A binder to this site on large ribosomal subunit protein uL13 from Thermosipho africanus faces a mixed chemical problem. Arginines and lysines lie beside exposed hydrophobic side chains on helices and loops, and covering the nonpolar surface risks taking water away from the neighbouring charges. The mutants below are a ranked series of nanobody variants directed at this surface. All structures and binding changes are computed, with none measured experimentally.

Target sequence: MARTLPIQKTTLLKKEEVKKDWYLINAEGQTLGRLATRIALVLMGKNKPNWTPHVDCGNFVVVINADKIKLTGKKWDQKIYYRHSGYPGGIKEFTARQLQQRNPEKLIQLAVKRMLPKTILGRKALKRLKIYAGSEHPHSAQKPIELNF

Starting nanobody: EVQLLESGGGEVQPGGSLRLSCAASGFTFSDYFMSWYRQAPGKQREWVSIIDSPSFAFYAESVKGRFTISRDNAKNTLYLQMSSLRAEDTAVYYCARPDIDGGPFLGPEAAGYWGQGTLVTVKP

Structure prediction before any mutation:
Amino acid sequence: MARTLPIQKTTLLKKEEVKKDWYLINAEGQTLGRLATRIALVLMGKNKPNWTPHVDCGNFVVVINADKIKLTGKKWDQKIYYRHSGYPGGIKEFTARQLQQRNPEKLIQLAVKRMLPKTILGRKALKRLKIYAGSEHPHSAQKPIELNF
Amino acid sequence: EVQLLESGGGEVQPGGSLRLSCAASGFTFSDYFMSWYRQAPGKQREWVSIIDSPSFAFYAESVKGRFTISRDNAKNTLYLQMSSLRAEDTAVYYCARPDIDGGPFLGPEAAGYWGQGTLVTVKP
């Protein structure tokens, strides 16, 4: 007659019950700005029909061929990136061309970071971005869905 | 220079529909994401919708399912079809071309170029 009621295992819709989807974006031939915008929109979960405000959507984005993005025109040599060197008097300057040669994944990450909200959810979204310079990635078990634009 | 000219605003009853247009010139329209923002009296300008292509368009939660963004690249024209309008949709609506260097693309600082706006009034 009487049931043992576990207080905790209620089946309410919680953050951890949001489906984690993995998406694949091929960066080859895309301009940095459009690529970063596409990535940011997916990371924020705007492409899901069950998107819920203020809840981490759980979308993961895998970017391949980061070494093959296209910078438009003059931006290769005009856009300056800064990094503190950790030594006295040392702020390092890099053009987009220099950063692309040194660390193509970082160039895309910085562009996406600028487009995400400066909130906890935006910072969590950035952590769900996985960028690779070549065509291979270690996430095949998640079967990411390729997005085409 | 970049020019964005909105039209189609007006007065409408609750539950009604309106279609906004934005004529664009001064740039290669098809190369850019295009967006709509709105500003209600006494409020900050807020993002409504953004479009790249027919299969890649996104909406603020408050308008999802009621508004449809579209574009005609041959006519350099952006559209916003609004349906099931509510009093809280009363605002000046702005066409915008996002600036990738302008910060978070869904906030007011993300739009690089703005039109003059068109007023939409949903009567009580």
């Amino acid at each position: 007659m009487a049931r043992t009621l576990p207080i905790q295992k209620t089946t309410l819709l919680k953050k951890e019950e949001v489906k984690k989807d993995w998406y694949l974006i091929n960066a080859e031939g895309q301009t940095l700005g459009r690529l970063a915008t596409r990535i940011a929109l997916v990371l924020m979960g705007k492409n899901k029909p069950n998107w819920t405000p203020h809840v981490d959507c759980g979308n993961f984005v895998v970017v391949i061929n980061a070494d093959k993005i296209k910078l438009t025109g003059k931006k290769w040599d005009q856009k300056i990136y800064y990094r503190h060197s950790g030594y006295p008097g040392g702020i390092k300057e890099f053009t987009a061309r220099q950063l692309q040669q040194r660390n193509p994944e970082k160039l895309i990450q910085l562009a996406v970071k600028r487009m995400l909200p400066k909130t906890i959810l935006g910072r969590k979204a950035l952590k769900r971005l996985k960028i690779y310079a070549g065509s291979e990635h270690p996430h095949s078990a998640q079967k990411p869905i390729e997005l085409n634009f | 220079e970049v020019q964005l000219l909105e039209s189609g605003g007006g007065e409408v009853q609750p539950g009604g529909s309106l279609r906004l247009s934005c004529a664009a010139s001064g740039f290669t329209f098809s190369d850019y994401f295009m967006s709509w923002y709105r500003q209600a009296p006494g409020k900050q300008r807020e993002w409504v919708s953004i479009i790249d292509s027919p299969s890649f368009a996104f909406y603020a939660e408050s308008v999802k399912g009621r508004f449809t963004i579209s574009r005609d690249n041959a006519k350099n024209t952006l559209y916003l079809q609004m349906s099931s309008l509510r009093a809280e949709d009363t605002a000046v609506y702005y066409c915008a071309r996002p600036d990738i260097d302008g910060g978070p693309f869904l906030g007011p600082e993300a739009a690089g170029y703005w039109g003059q706006g068109t007023l939409v009034t949903v009567k009580p």

Residues are numbered sequentially along each chain, not by an antibody scheme. Every mutation is in the nanobody, and each mutant is compared with its parent, the best design up to that point.

## Mutant 1: D52M

In the starting design, D52 of CDR2 forms salt bridges with R34 and R38 on a target helix. With methionine in its place, predicted binding is far weaker. The mutant cannot be placed reliably on the target, plausibly because a neutral side chain leaves the arginines without their counter-charge.

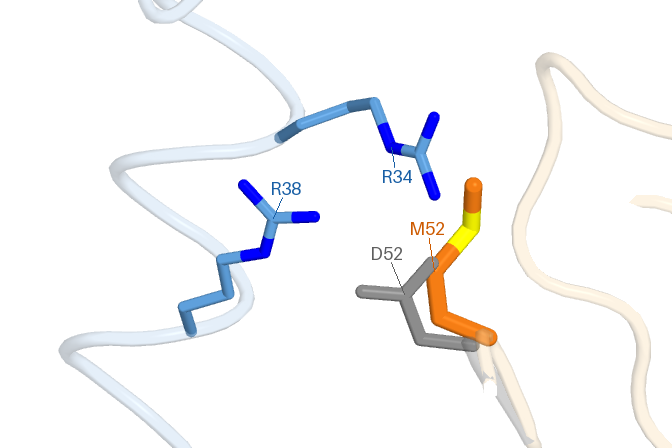
D52M is overlaid on the parent's pose, with the old side chain in gray, the new one in orange and target R34 and R38 in blue. Here and below, any dashes link polar atoms that lie close in one sampled model; the discussion ignores those that don't recur across predictions.

## Mutant 2: D52V

Valine, compact and branched, replaces the same arginine-paired aspartate. This mutant ranks far worse, and its position on the target is uncertain. Since valine is close to aspartate in size, the loss of the carboxylate is a likelier cause than bulk.

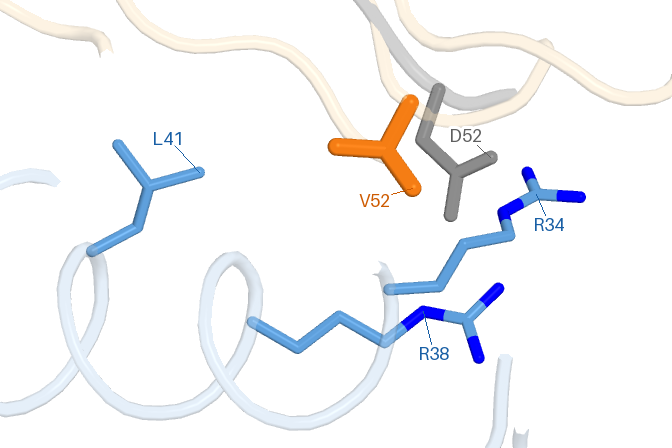
D52V is superimposed on the parent's pose beside target R34, R38 and L41.

## Mutant 3: F56W and F58I

Two CDR2 phenylalanines change together: F56, which lies against target R38, V42 and F149, and F58, which covers target L41, K46 and N47. The pair is expected to hurt binding. No dependable complex emerges, so the effect of enlarging one ring cannot be separated from that of removing the other.

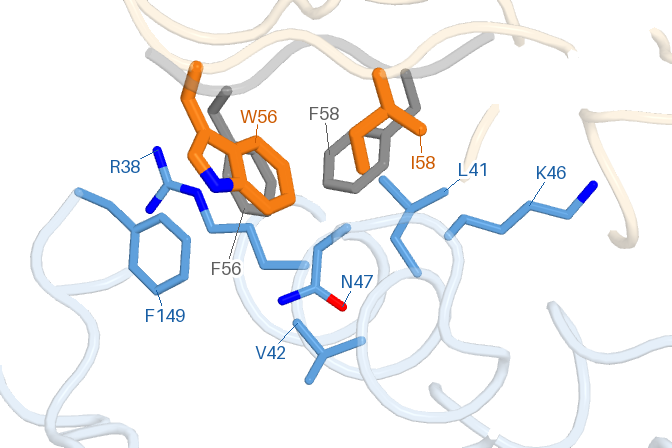
F56W and F58I are shown with target R38, L41, V42, K46, N47 and F149.

## Mutant 4: S53T

S53 in CDR2 has no persistent partner on the target, and threonine adds a methyl group while keeping the hydroxyl. Predicted binding is stronger, and S53T is carried forward. T53 only grazes target F149, while nanobody S30 gains a backbone hydrogen bond to target R34. The branched side chain may help indirectly, by settling the adjacent loops.

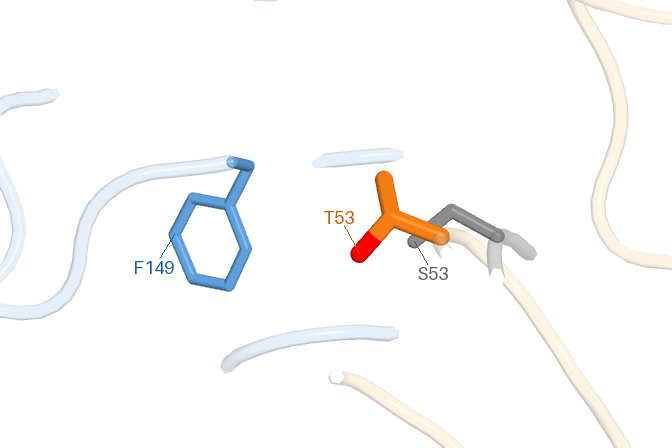
S53T is shown next to target F149.

## Mutant 5: D52W and F58T

Tryptophan replaces the aspartate paired with target R34 and R38, and threonine replaces the ring over target L41, K46 and N47. The mutant is predicted to bind far worse. It has no well-defined binding mode, and lost charge, added bulk and reduced nonpolar contact could all contribute.

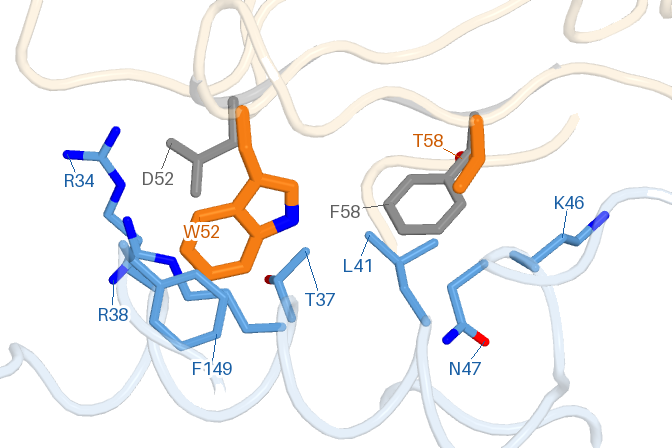
D52W and F58T are laid onto the parent's pose near target R34, R38, L41, K46 and N47.

## Mutant 6: F105I

In the parent, F105 of CDR3 makes only glancing contact with target M115. The isoleucine mutant ranks better and becomes the parent. I105 rests against target T37 and forms a main-chain hydrogen bond with the backbone of target M115. Elsewhere, nanobody E61 meets target W51 and nanobody L106 meets target M44, although nanobody F33 loses target R38. A smaller side chain may let CDR3 sit more closely against the surface.

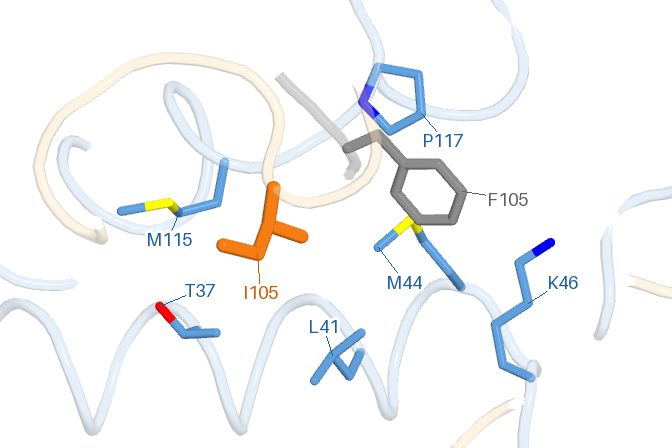
F105I is shown among target T37, L41, M44 and M115.

## Mutant 7: F58L

F58 spans L41 on the target helix and K46 and N47 in the following loop. Leucine, hydrophobic but not aromatic, gives weaker predicted binding. L58 retains only target L41, and nanobody E61 parts from target W51. Hydrophobicity alone seems insufficient, with the broad ring probably needed to cover the loop.

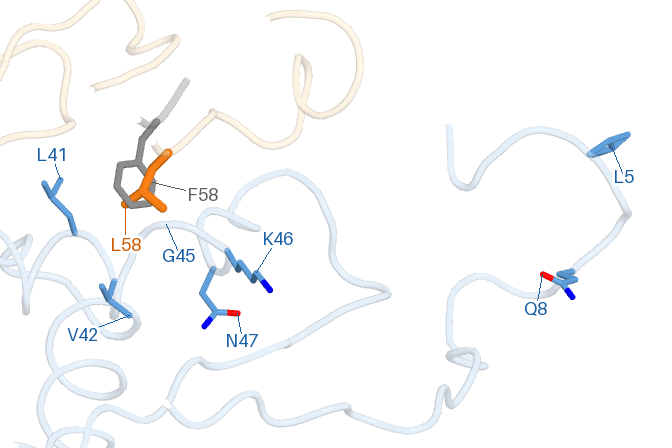
F58L is shown with target L41, V42, K46 and N47.

## Mutant 8: D52E and L106F

D52, salt-bridged to target R38 in this parent, is lengthened by a methylene. L106 in CDR3, which contacts target L41, M44 and K46, becomes aromatic. Together the mutations rank worse.

The nanobody shifts on the target, with E52 bridging target R34 and R38 and F106 meeting target L41, M115, L116 and P117. Nanobody F58 loses target N47, and nanobody I105 loses target T37. Because charge pairing survives, the larger residue at 106 is a plausible cause, but this mutant cannot apportion the effect.

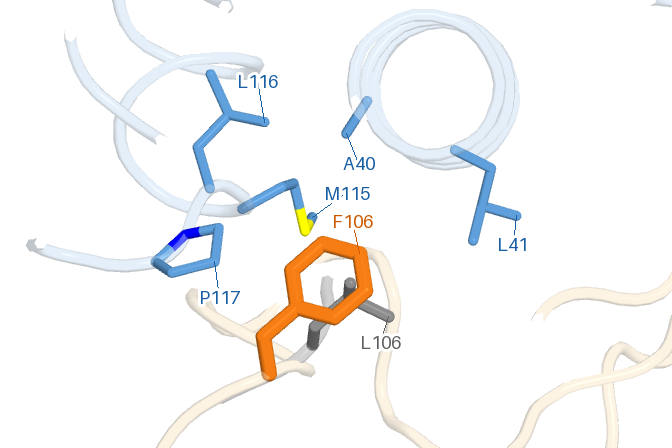
L106F is shown with the parent laid onto the new pose, near target L41, M115, L116 and P117.

## Mutant 9: F58M

Flexible methionine takes the place of the ring that covers target L41, K46 and N47. The mutation is expected to hurt. M58 touches target L41 and V42 but misses the loop, and the contact between nanobody E61 and target W51 disappears. Like leucine, it appears unable to span helix and loop together.

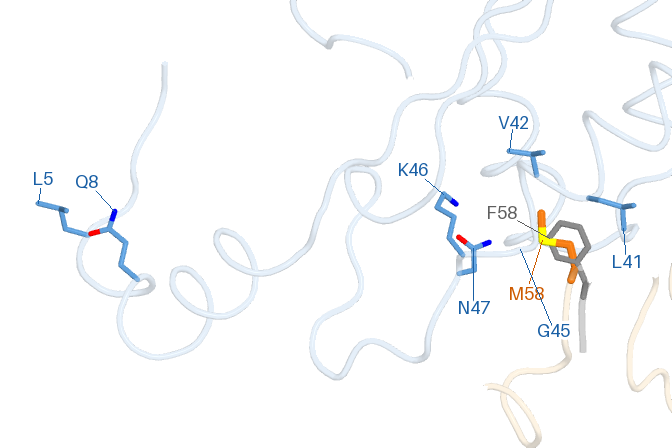
F58M is drawn beside target L41, V42, K46 and N47.

## Mutant 10: F56V

F56, lying against target R38, V42 and F149, is shortened to valine. The result ranks worse than the parent. V56 makes no lasting contact, probably because it is too short to reach this patch. Nanobody F33 regains target R38 and nanobody D101 forms a salt bridge with target R114, but these gains apparently do not compensate.

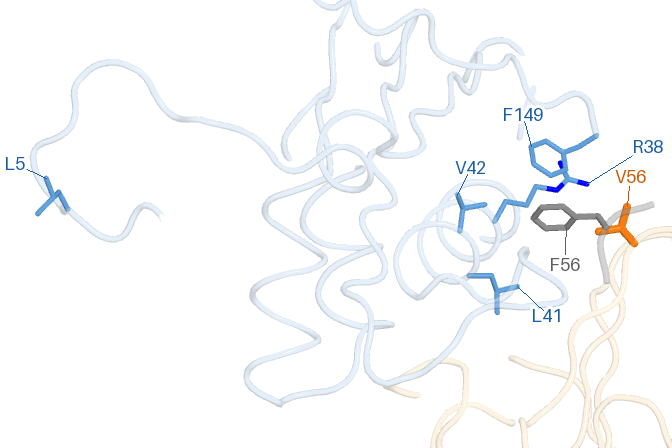
F56V is shown with target R38, L41, V42 and F149.

## Mutant 11: D52Q

Glutamine puts a neutral amide where D52 pairs with target R38. Predicted binding is much weaker. Q52 still hydrogen-bonds to that arginine, while nanobody F33 loses contact with target R34. The comparison suggests that polarity cannot stand in for negative charge here.

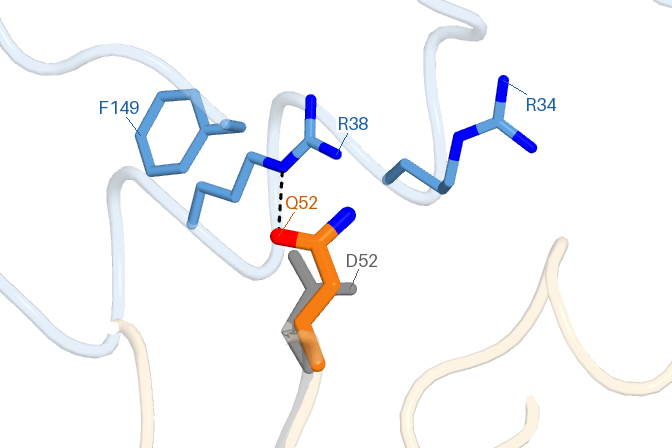
D52Q is shown near target R34, R38 and F149.

## Mutant 12: F58V and L106W

Both mutations border target L41 and K46, with nanobody F58 also reaching target N47 and nanobody L106 reaching target M44. Shrinking the first while enlarging the second is expected to hurt greatly. V58 keeps target L41 and K46 but loses N47, W106 contacts target L41 and M115, and nanobody I105 leaves target T37. The indole may be too large for the space leucine fills, though neither mutation is tested alone.

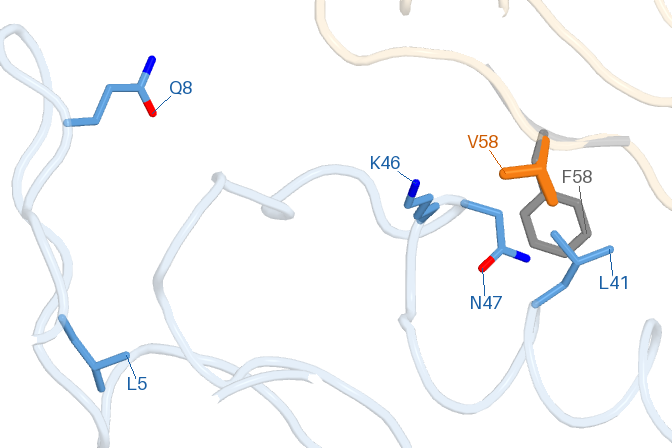
F58V is drawn with target L41, K46 and N47.

## Mutant 13: F56L and I100T

Leucine replaces the ring against target R38, V42 and F149, and threonine replaces I100 of CDR3, which touches target G33 and R34. This mutant is predicted to bind worse.

L56 retains only target F149, while T100 keeps target G33 and adds a backbone hydrogen bond to target R114. Nanobody F33 gains target R38, and nanobody D101 pairs with target R114. The resemblance to F56V points to the missing ring, although threonine may also carry a cost.

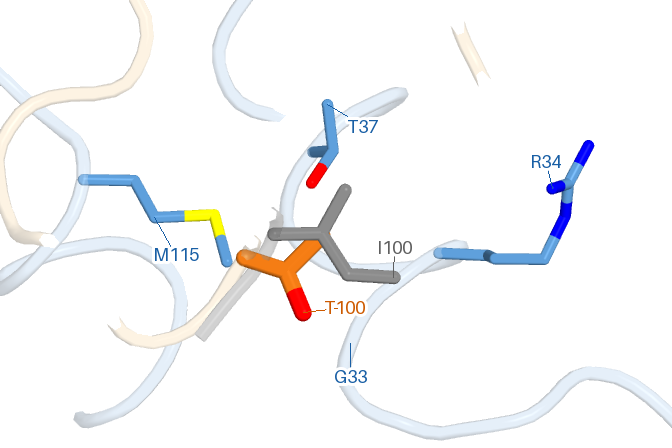
I100T is shown with target G33, R34, T37 and M115.

## Mutant 14: F33Y and F58L

F33 of CDR1, resting on target R34 and T37, gains a hydroxyl, while F58, over target L41, K46 and N47, becomes leucine. The combination ranks far worse, and no trustworthy arrangement of the complex is obtained. F58L alone is less damaging, which suggests that the hydroxyl adds a penalty, perhaps by crowding the target helix.

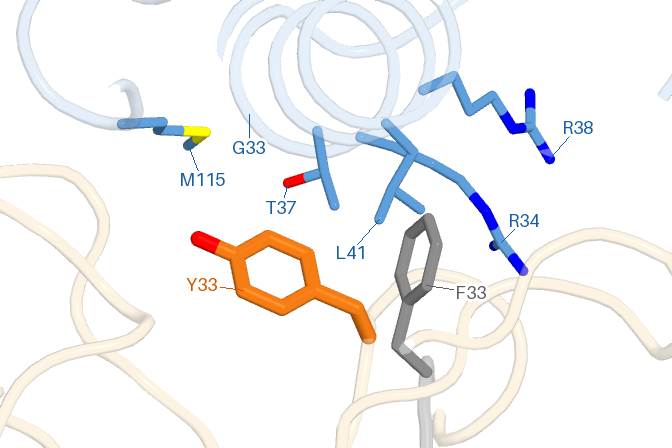
F33Y is shown among target R34, T37, R38 and L41.

## Mutant 15: D52W

Here tryptophan replaces the aspartate paired with target R38, with nanobody F58 left intact. Predicted binding is far weaker, and the nanobody's placement is unresolved. Every neutral replacement tried at 52 fares badly whatever its size, making charge the likely common factor.

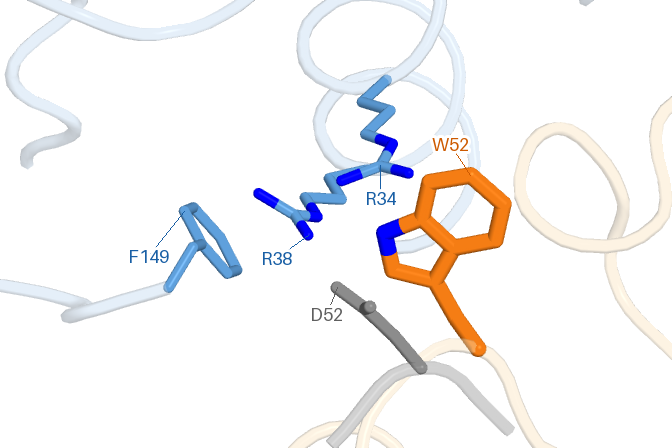
D52W is overlaid on the parent's pose with target R34, R38 and F149.

## Mutant 16: L106F

L106, in contact with target L41, M44 and K46, now becomes phenylalanine on its own. The mutant ranks worse. F106 keeps only target L41. Nanobody F56 loses target V42 and nanobody I105 loses target T37, although nanobody F33 gains target R38. The ring probably fits poorly and disturbs its neighbours, which could also account for mutant 8 without any penalty from glutamate.

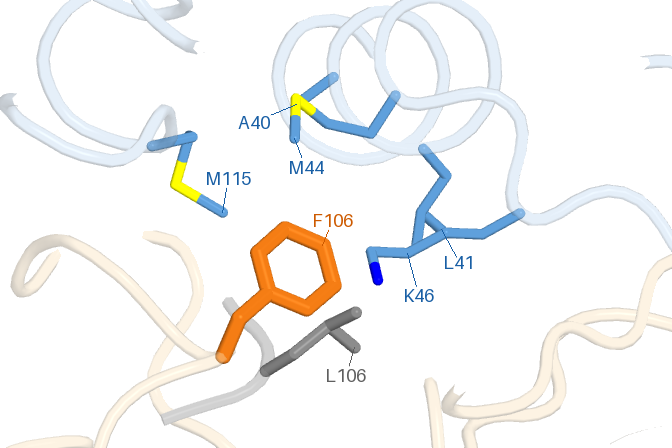
L106F is drawn beside target L41, M44, K46 and M115.

## Mutant 17: I100F

Phenylalanine replaces the isoleucine that touches target G33 and R34. Predicted binding is essentially unchanged, and the parent is retained. F100 keeps both partners and adds target T37 and M115, while nanobody F33 gains target R38 and nanobody I105 gains target L41. The contacts do not explain why this broader interface brings no advantage.

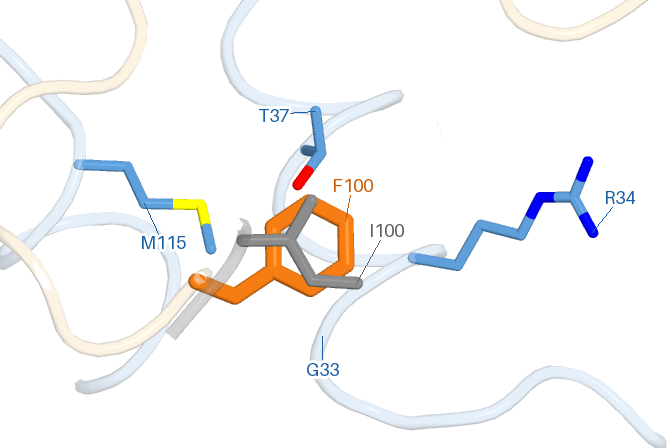
I100F is shown with target G33, R34, T37 and M115.

## Mutant 18: Y32F and I100P

Y32 of CDR1, which brushes target R34, loses its hydroxyl, and I100, against target G33 and R34, becomes proline. The pair is expected to help, and both mutations are kept.

F32 still only brushes target R34, whereas P100 lies against target G33 and M115. Nanobody F33 gains target R38 and nanobody D101 forms a salt bridge with target R114, while nanobody E61 loses target W51. Proline may hold CDR3 in a suitable shape, but neither mutation can be credited separately.

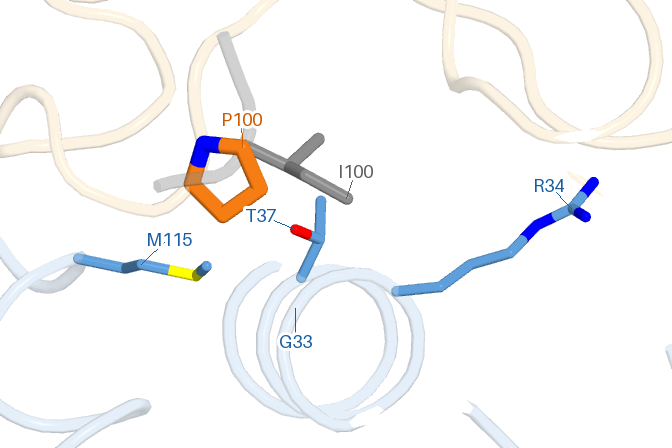
I100P is shown with target G33, R34, T37 and M115.

## The resulting interface

The best design overall is mutant 18, which carries Y32F, S53T, I100P and F105I. It ranks far better than the starting nanobody, and its interface is predicted with confidence.

Final nanobody: EVQLLESGGGEVQPGGSLRLSCAASGFTFSDFFMSWYRQAPGKQREWVSIIDTPSFAFYAESVKGRFTISRDNAKNTLYLQMSSLRAEDTAVYYCARPDPDGGPILGPEAAGYWGQGTLVTVKP

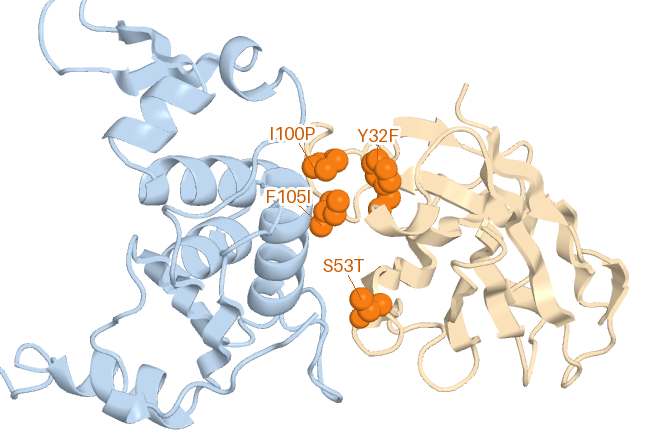
The whole final complex is shown with the target in pale blue, the nanobody in pale orange and side chains that differ from the start as orange spheres.

The predictions favor a binder that pairs the target's basic residues with acids and closely covers the nonpolar surface around target L41. The clearest preference is for negative charge at nanobody position 52, where aspartate faces target R34 and R38. Phenylalanine is favored at nanobody 56, reaching target V42 and F149, and at 58, spanning the target helix and loop. Nanobody F33 lies along the same helix, and nanobody D101, which is never varied, pairs with target K79 and R114.

In CDR3, the predictions favor moderately sized aliphatic side chains: isoleucine at 105 against target T37, and leucine at 106 against target L41, M44 and K46. Nanobody position 100 is more permissive, accepting isoleucine, phenylalanine or, alongside F32, proline. At the edge of the interface, threonine is preferred to serine at nanobody 53. The changes to avoid are neutralizing 52, replacing the rings at 56 or 58 with aliphatic chains, placing an aromatic at 106 and, less certainly, adding a hydroxyl at 33.